Interviewer: The target is a phasin protein from Rhodobacterales, and its sequence, which may be one domain of the whole, is: MSDLELFTKAMHGAAELVDRYGEEFLPAFIAMEEQVRIAQQQSTAMSRALATAKEMAAKSRRSKSYQR
The binder is an antibody Fv, with residues numbered sequentially along each chain; its starting heavy-chain and light-chain are: VH: QVQLQESGPGLVKPSETLSLTCTVSGGSISSSTEAWGWIRQPPGKGLEWIGSIFPWGFTRYNPSLKSRVTISVDTSKNQFSLKMNSMTAADTAVYYCAREGENKDKSSGKYVDMKFDYWGQGTLVTVSS VL: QSALTQPPSVSGAPGQRVAISCTGSSANIGAGKHVHWYQQLPRTAPKLLIYGGSNRPSGVPDRFSGSQSGTSASLVITGLQPEDEADYFCQSFDPSSSSLVFGTGTKVTVL

Co-folded model of the target and the binder:
């Protein structure tokens, strides 16, 4: 199970406790929500880096084309 | 029919780490709204909550013990564990594992938690030089 | 830090009524936090006796009753039986320390 899957299940558990028992569990929910956000950032990092590299390469080719 | 069984050494030397495991049977460590806890009782004295853990890893600890306590859970083995560092003679006690379960309040129909509805039989841990 | 306060001991003859007080503070019981009660027979683990102030789990006789009001709670045993001789602990939640806190314990002696 990936970190994203693990923390998403934890966030849902904490949300259920907030719904049943109120704000005493809100710190747990907020903590798990942040862990989900971090895991989402990590899971998309490779895709974002590759997209950035492609964009930079395209800009470099365009710049060389205009010089000529 | 949930049953809990403590296991671990009965004798620990001063400054060493206590390690106990609680094995659950007749039920499972799976519900997101049930926690699993450790409580101790020094001989002839009262009950002291050590800490509790939910199956998804959230823990709460007694602030007076927090710096030297770690509780963990292994849902695939249906077990949860206690580690307590830097043991001293003052830590000699019967250690219980227990389910921190929920039940309905008859008057409101709402769930009530933060209490222990099933307990293990306890294991005496003696800290002796 | 603060345990809930109970009398060290109470006693009664078989058939009589005994009451055990559990005194907390404005921060726990007085803030609406539930009180639960445990019975600990000699050399045994505690057993949940009363939860949520007044509810009995299945299997607990109706001669055990609980109530709470203000900053304190009470466990009442009517028709006292020899098998009721045990230690009794109250327990609540203290939000200031995020702790489950037990009372000091009361030994019930059946005369």
């Amino acid at each position: 199970m990936s970190d994203l899957e693990l923390f998403t299940k934890a966030m849902h558990g904490a949300a259920e406790l907030v719904d049943r028992y109120g704000e005493e569990f809100l710190p747990a929910f907020i903590a798990m929500e942040e862990q989900v956000r971090i895991a989402q950032q990590q899971s998309t990092a490779m895709s974002r880096a590759l997209a950035t590299a492609k964009e930079m390469a395209a800009k470099s080719r365009r710049s060389k084309s205009y010089q000529r | 029919q949930v049953q809990l069984q403590e296991s671990g050494p009965g004798l620990v030397k001063p400054s060493e780490t206590l390690s106990l495991t609680c094995t659950v049977s007749g039920g499972s460590i799976s519900s997101s709204t049930e926690a699993w806890g450790w409580i101790r009782q020094p001989p002839g004295k009262g009950l002291e909550w050590i800490g509790s853990i939910f199956p998804w890893g959230f823990t709460r600890y007694n602030p007076s013990l927090k710096s030297r306590v770690t509780i963990s859970v292994d849902t695939s083995k249906n077990q949860f564990s206690l580690k307590m560092n830097s043991m001293t003679a003052a830590d000699t006690a019967v250690y219980y594992c227990a389910r921190e379960g929920e039940n309905k309040d008859k008057s409101s129909g709402k769930y009530v938690d933060m209490k222990f509805d099933y307990w293990g039989q306890g294991t005496l841990v003696t800290v002796s030089s | 830090q603060s345990a809930l306060t109970q009398p060290p001991s109470v006693s009664g003859a078989p058939g009589q009524r005994v009451a055990i007080s559990c005194t907390g503070s404005s921060a726990n019981i007085g803030a609406g936090k539930h009180v639960h009660w445990y019975q600990q027979l000699p050399r045994t683990a505690p057993k949940l006796l009363i939860y949520g102030g007044s509810n009995r789990p299945s299997g607990v006789p109706d001669r055990f009753s609980g109530s709470q009001s203000g900053t304190s709670a009470s466990l009442v045993i009517t028709g006292l039986q020899p098998e009721d001789e045990a230690d009794y602990f109250c327990q609540s939640f203290d939000p200031s320390s995020s702790s489950l806190v037990f009372g000091t314990g009361t030994k019930v002696t059946v005369l």
Everything we say about structure or binding is computed, read from modelled complexes and how favorable their interfaces look, and nothing is measured. The first mutant carries p.Glu102Ala in the heavy-chain, in CDR-H3. After this replacement, is the binder predicted to bind the target more or less avidly?

Designer: Less avidly, by the prediction. In the starting design, heavy-chain Glu102 forms a salt bridge with target Arg20, and it hydrogen-bonds to and packs against target Tyr21. Alanine has no charge and almost no side chain, so it can't replace those contacts. The model finds no trustworthy placement for the mutant, so its new contacts can't be read. Glu102 stays.

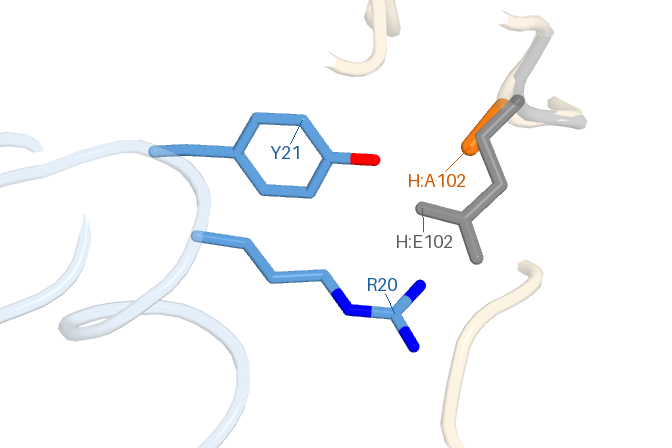
Heavy-chain p.Glu102Ala laid onto the earlier design's pose, with the old side chain in gray, the new one in orange and target residues Arg20 and Tyr21 in blue. Throughout, dashed lines are the polar contacts of just the one model drawn; only those that persist from model to model count as bonds in the text.

Interviewer: Next is heavy-chain p.Lys115Ala, also in CDR-H3. How does the model expect it to alter the interaction?

Designer: It enhances it, so alanine is carried forward. The contacts don't really explain why. Neither Lys115 nor Ala115 touches the target steadily. Around it, heavy-chain Met114 moves from target Phe25 to Tyr21, and heavy-chain Phe58 adds contact with Phe25. Less helpfully, heavy-chain Asp113 stops packing on Tyr21 and ends up near Glu24, which has the same charge.

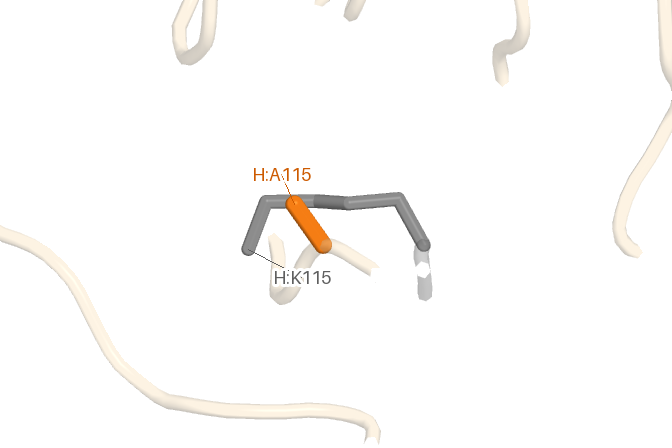
Heavy-chain p.Lys115Ala, with no target residue close enough to be drawn.

Interviewer: Now CDR-H2, with heavy-chain p.Phe54Tyr on the running best. Quick sanity check on the prediction: gain, loss or wash?

Designer: A predicted loss, so Phe54 stays. Tyrosine still packs on target Leu17 and Phe25, as phenylalanine does. What disappears is elsewhere: heavy-chain Glu102 loses its hydrogen bond and packing with Tyr21, and light-chain Lys33 loses a hydrogen bond to that residue's backbone. Perhaps the added hydroxyl is unwelcome in a greasy spot.

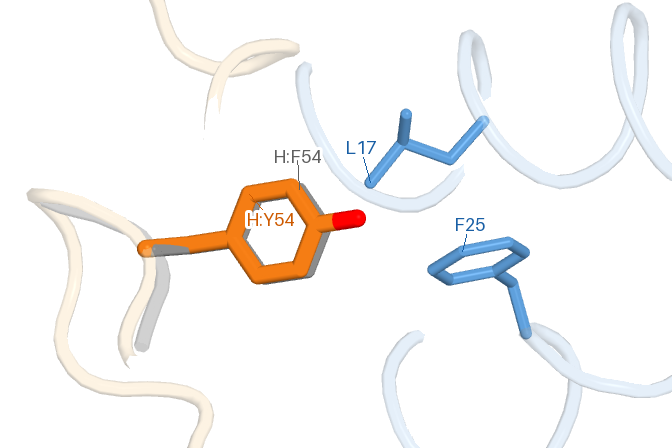
Heavy-chain p.Phe54Tyr beside target residues Leu17 and Phe25.

Interviewer: Back to position 102, this time with heavy-chain p.Glu102Arg. Is it predicted to weaken binding?

Designer: Yes, and by a large margin. Glutamate's salt bridge with target Arg20 depends on opposite charges, and arginine puts a positive charge there instead. Repulsion is a likely reason, though the model gives no reliable pose to confirm it. The running best keeps Glu102.

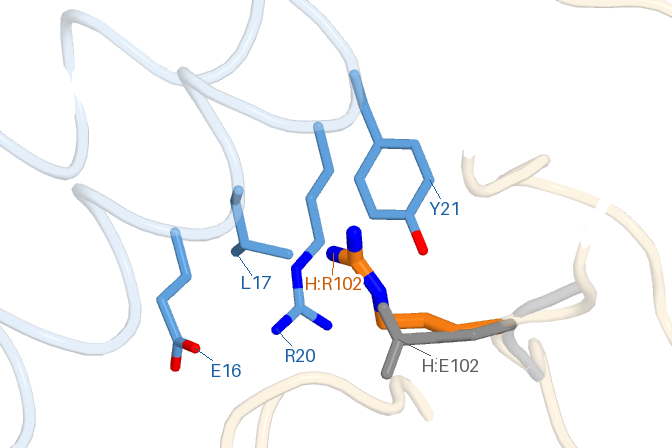
Heavy-chain p.Glu102Arg laid onto the earlier design's pose, with target residues Glu16, Leu17, Arg20 and Tyr21.

Interviewer: And heavy-chain p.Glu102Lys, with a different positive side chain? Does the model see a weaker interaction between the binder and the target?

Designer: Yes, it predicts a weaker one, though the drop isn't described as large this time. Lysine also gives up the salt bridge to Arg20 and sets like charge against like, which probably hurts. Again there's no dependable pose, so the fate of the Tyr21 contacts is unknown. Glu102 remains.

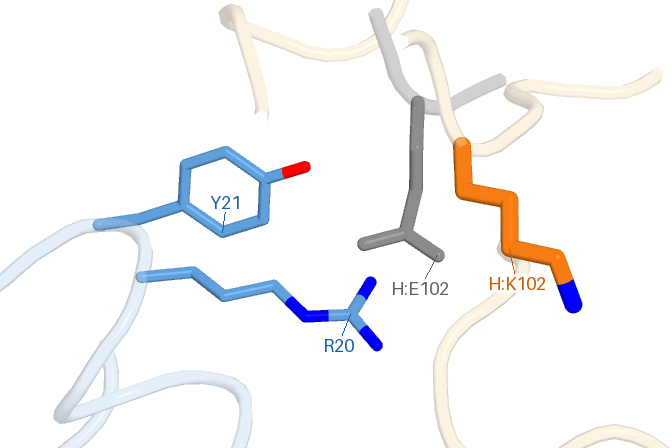
Heavy-chain p.Glu102Lys beside target residues Arg20 and Tyr21.

Interviewer: Further along CDR-H3, the next mutant has heavy-chain p.Tyr111Val. Is the binder expected to hold the target more or less avidly?

Designer: Less avidly, it seems, and Tyr111 is kept. In the running best, its ring lies against target Arg20. Valine is smaller and has no ring, so it probably covers that arginine less well. The model doesn't settle on a pose for this mutant, so that stays an inference.

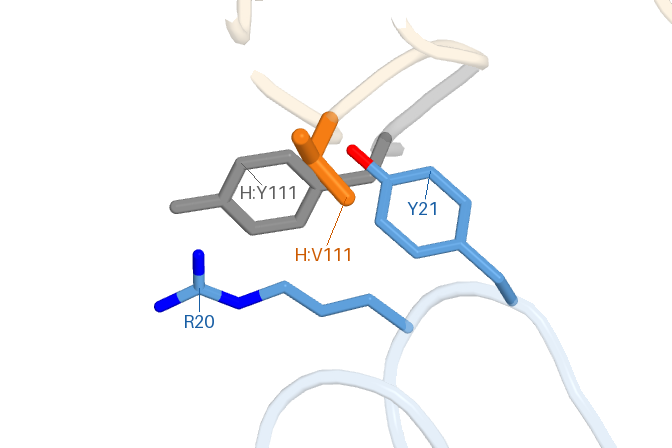
Heavy-chain p.Tyr111Val beside target residues Arg20 and Tyr21.

Interviewer: Let's return to CDR-H2 for heavy-chain p.Phe58Pro. What does the model say it does to the interaction?

Designer: The interaction is greatly diminished, according to the prediction. Phe58 packs on target Phe25 and Ala28. Proline is smaller, lacks the aromatic ring and restricts the backbone, any of which could be to blame. With no convincing pose, the model can't separate them. Phe58 stays.

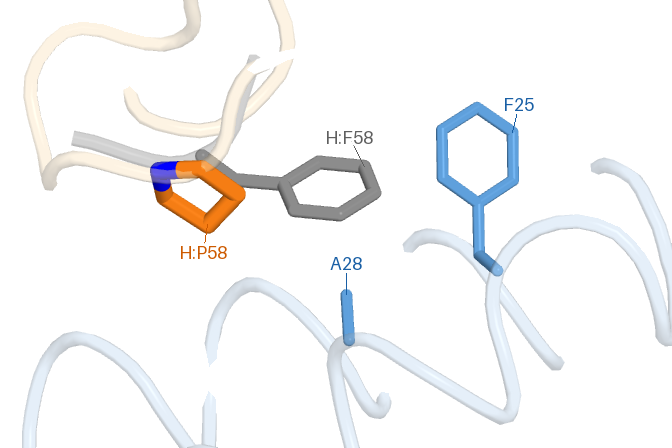
Heavy-chain p.Phe58Pro beside target residues Phe25 and Ala28.

Interviewer: Heavy-chain p.Thr33Ile, in CDR-H1, swaps a small polar side chain for a greasy one. Gain, loss or wash, on the prediction?

Designer: A wash, so the running best is unchanged. Isoleucine packs on target Glu16 and Leu17 just as threonine does. Heavy-chain Tyr111 gains a hydrogen bond to Arg20, while heavy-chain Glu102 loses its hydrogen bond and packing with Tyr21. Those shifts may roughly cancel.

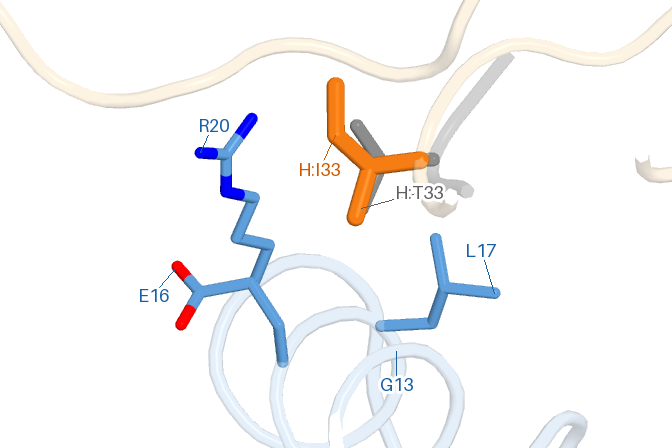
Heavy-chain p.Thr33Ile beside target residues Gly13, Glu16, Leu17 and Arg20.

Interviewer: Heavy-chain p.Tyr111Phe keeps the ring and drops only the hydroxyl. Is that predicted to weaken binding?

Designer: No, binding looks unaffected. Phenylalanine packs on target Arg20 as tyrosine does, which suggests that the ring matters here more than the hydroxyl. With nothing gained, Tyr111 is retained.

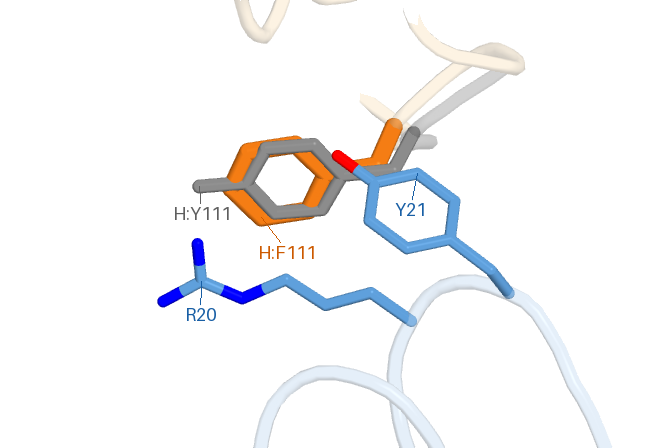
Heavy-chain p.Tyr111Phe beside target residues Arg20 and Tyr21.

Interviewer: Position 58 again, now with heavy-chain p.Phe58Leu, which stays greasy but isn't aromatic. Does the predicted interaction weaken?

Designer: Yes, it weakens, so Phe58 stays. Leucine still reaches target Phe25 and Ala28, but heavy-chain Glu102 loses its hydrogen bond and packing with Tyr21. Leucine is smaller and has no ring, so it may simply fill this site less well.

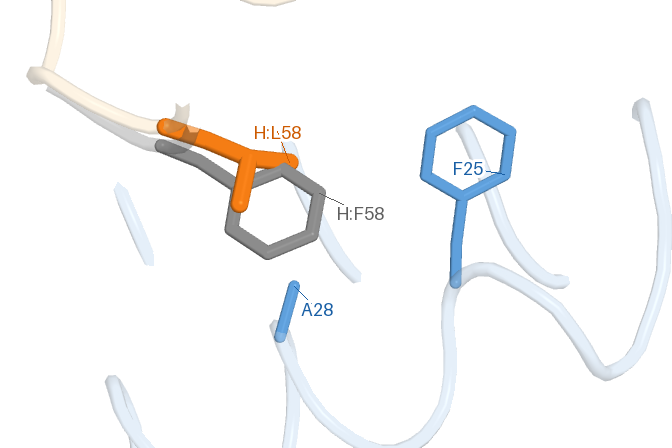
Heavy-chain p.Phe58Leu beside target residues Phe25 and Ala28.

Interviewer: In CDR-H3, heavy-chain p.Met114Leu trades one greasy side chain for another. More or less avid binding, by the prediction?

Designer: Apparently neither. Methionine and leucine both pack on target Tyr21, and no other contact changes. They are similar in size and greasiness, which fits the result. Met114 is kept.

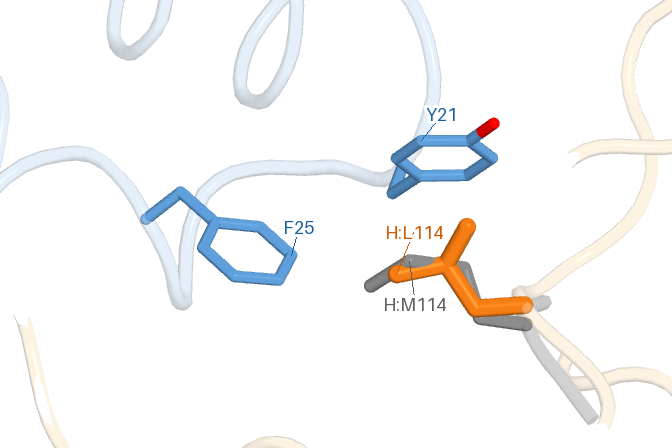
Heavy-chain p.Met114Leu beside target residues Tyr21 and Phe25.

Interviewer: Now the light-chain: p.Phe93Arg, in CDR-L3. How is this replacement predicted to alter the interaction?

Designer: The interaction is enhanced, and Arg93 joins Ala115 in the running best. Phe93 only packs against target Glu24, whereas arginine forms a salt bridge with it, a natural match of opposite charges. Heavy-chain Thr33 also gains a hydrogen bond to Arg20, and heavy-chain Asp113 no longer sits near Glu24. Heavy-chain Arg60 gives up its packing on Phe25.

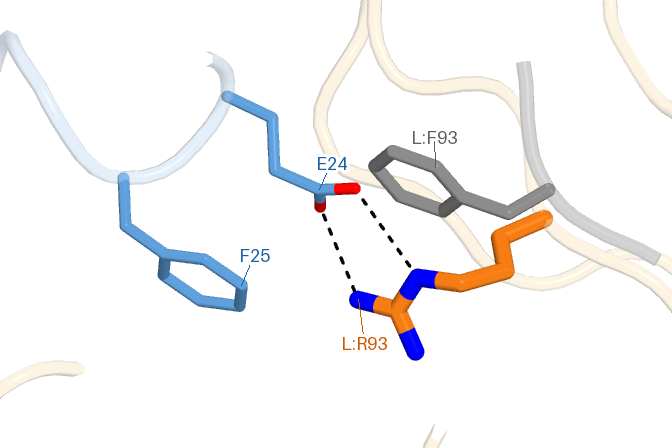
Light-chain p.Phe93Arg beside target residues Glu24 and Phe25.

Interviewer: Heavy-chain p.Tyr111Val comes round again, this time with light-chain Arg93 in place. Gain, loss or wash in the model?

Designer: A predicted loss, as before, but now with a pose to read. Valine touches target Tyr21 instead of Arg20. Heavy-chain Glu102 no longer packs on Tyr21, and light-chain Lys33 loses its salt bridge with Glu24. The smaller, ringless side chain again looks like a poor substitute, so Tyr111 stays.

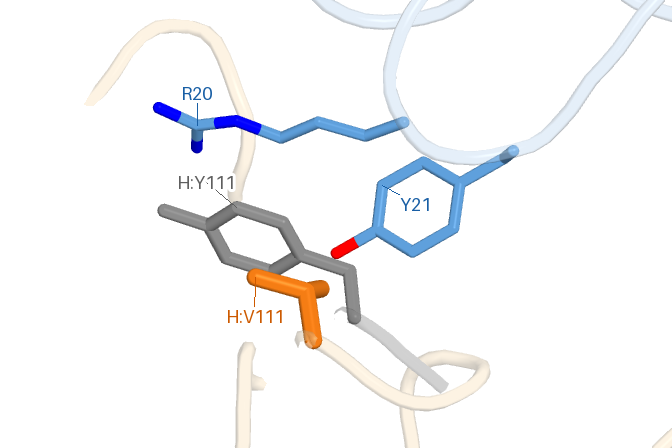
Heavy-chain p.Tyr111Val, on the design with light-chain Arg93, beside target residues Arg20 and Tyr21.

Interviewer: What about a polar side chain there, heavy-chain p.Tyr111Asn? Is it predicted to weaken binding?

Designer: Yes, it is. Asparagine still packs on target Arg20, but heavy-chain Thr33 loses its hydrogen bond to that same residue. Asparagine is smaller than tyrosine and not aromatic, which probably makes its contact poorer. Tyr111 holds its place.

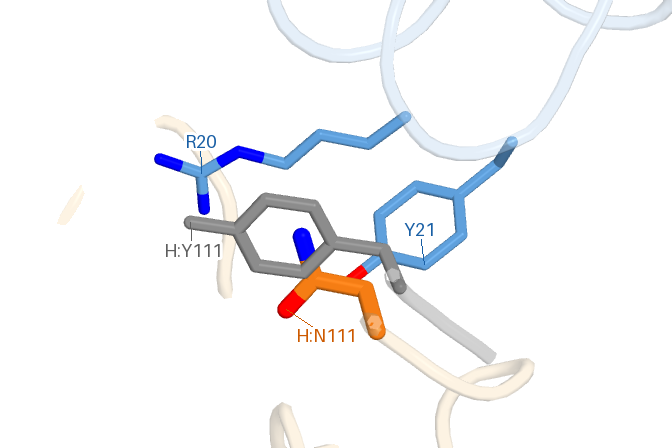
Heavy-chain p.Tyr111Asn beside target residues Arg20 and Tyr21.

Interviewer: Heavy-chain p.Phe58Thr puts something small and partly polar in CDR-H2. Does the model expect a weaker interaction?

Designer: Yes, a much weaker one. Phe58 packs on target Phe25 and Ala28, and threonine offers far less greasy surface for that job. That's the likely reason, but the model has no firm pose to show what remains. The phenylalanine stays.

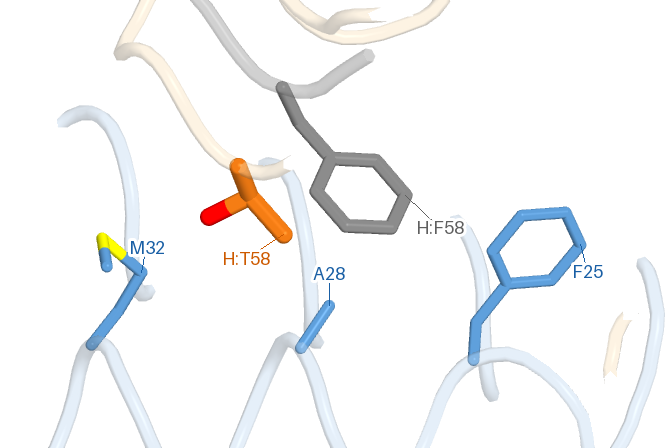
Heavy-chain p.Phe58Thr beside target residues Phe25, Ala28 and Met32.

Interviewer: In CDR-H1, heavy-chain p.Ser32Thr adds just one methyl group. Does the predicted binding become more or less avid?

Designer: More avid, it seems, so Thr32 is carried forward. Serine's hydrogen bond to target Glu16 goes, and threonine packs on Lys9 instead. Heavy-chain Thr33 gains packing on Gly13 but loses its hydrogen bond to Arg20, while heavy-chain Trp56 reaches Ala28. The extra packing may outweigh the lost hydrogen bonds, though the contacts don't settle it.

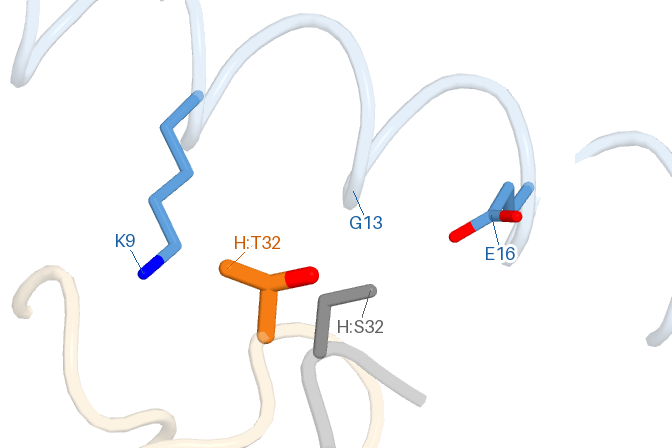
Heavy-chain p.Ser32Thr beside target residues Lys9, Gly13 and Glu16.

Interviewer: Heavy-chain p.Phe54Leu revisits CDR-H2 with a greasy side chain that has no ring. How does the model say the interaction changes?

Designer: It's diminished, so Phe54 remains. Leucine keeps target Leu17 but loses Phe25. Contacts with Gly13, Ala28 and Tyr21 also go, from heavy-chain Thr33, Trp56 and Glu102 respectively. There are gains, including a salt bridge from heavy-chain Arg60 to Glu24, but they don't appear to compensate. Losing the ring that meets Phe25 is a plausible cause.

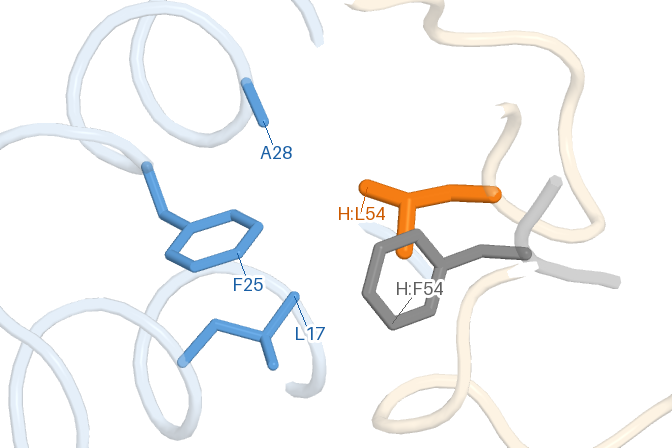
Heavy-chain p.Phe54Leu beside target residues Leu17, Phe25 and Ala28.

Interviewer: And heavy-chain p.Phe58Trp, a larger aromatic in CDR-H2? Gain, loss or wash, as predicted?

Designer: A predicted gain, and Trp58 enters the running best. Phe58 packs only on target Ala28 in this background, while tryptophan covers Pro27, Ala28 and Ala31. Its larger greasy surface probably suits this patch. Light-chain Ser98 also gains a hydrogen bond to Glu24.

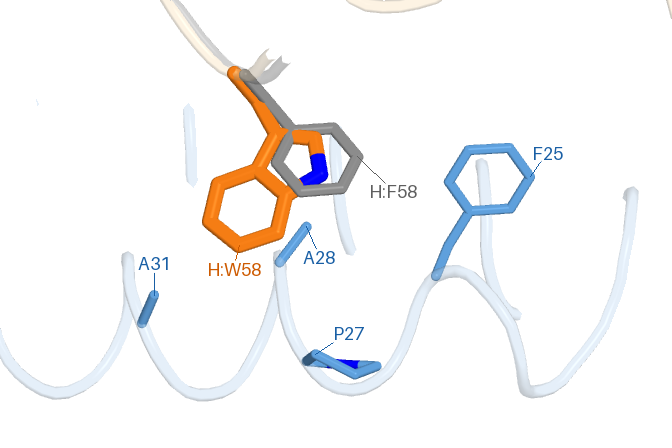
Heavy-chain p.Phe58Trp beside target residues Phe25, Pro27, Ala28 and Ala31.

Interviewer: So which design finishes as the overall best?

Designer: This last mutant, with Thr32, Trp58 and Ala115 in the heavy-chain and Arg93 in the light-chain. It's predicted to bind far better than the start, with a confidently modelled interface, though whether it really binds is unknown. Its heavy-chain and light-chain are: VH: QVQLQESGPGLVKPSETLSLTCTVSGGSISSTTEAWGWIRQPPGKGLEWIGSIFPWGWTRYNPSLKSRVTISVDTSKNQFSLKMNSMTAADTAVYYCAREGENKDKSSGKYVDMAFDYWGQGTLVTVSS VL: QSALTQPPSVSGAPGQRVAISCTGSSANIGAGKHVHWYQQLPRTAPKLLIYGGSNRPSGVPDRFSGSQSGTSASLVITGLQPEDEADYFCQSRDPSSSSLVFGTGTKVTVL

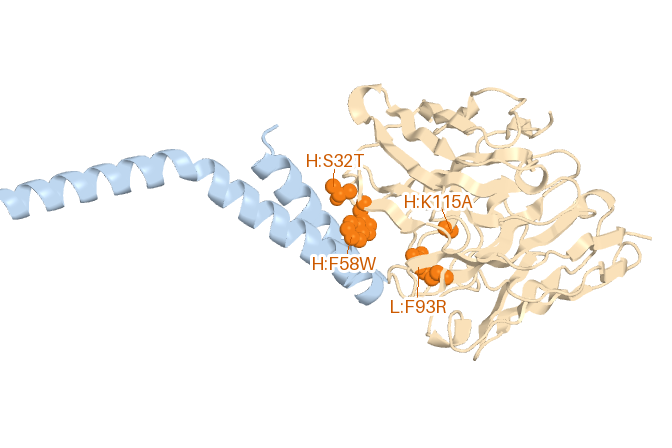
The whole final complex, with the target in pale blue, the binder in pale orange and the side chains that differ from the start as orange spheres.

Interviewer: What does this target want from a binder?

Designer: The predictions favor a greasy, largely aromatic heavy-chain surface flanked by well-matched charges. At 58, they favor a large aromatic: tryptophan over phenylalanine, with leucine worse and proline or threonine much worse. At 54, phenylalanine is preferred to tyrosine or leucine, against target Leu17 and Phe25. Heavy-chain Trp56 packs across the same helical surface, but no replacement tests it.

Facing target Arg20 and Tyr21, the predictions favor keeping glutamate at 102; alanine and both positive side chains do worse. At 111 they favor an aromatic ring, with or without the hydroxyl, over valine or asparagine. Target Glu24 calls for positive charge from the light-chain, where Arg93 does better than phenylalanine and Lys33 also contributes, though Lys33 itself is never varied.

Some positions are more forgiving. Isoleucine matches threonine at 33, and leucine matches methionine at 114. Threonine at 32 and alanine at 115 are favored too, but the contacts explain them less clearly, so they're weaker guides to a general rule. What the predictions advise against is positive charge facing Arg20, or small side chains where the aromatics at 58 and 111 do their packing.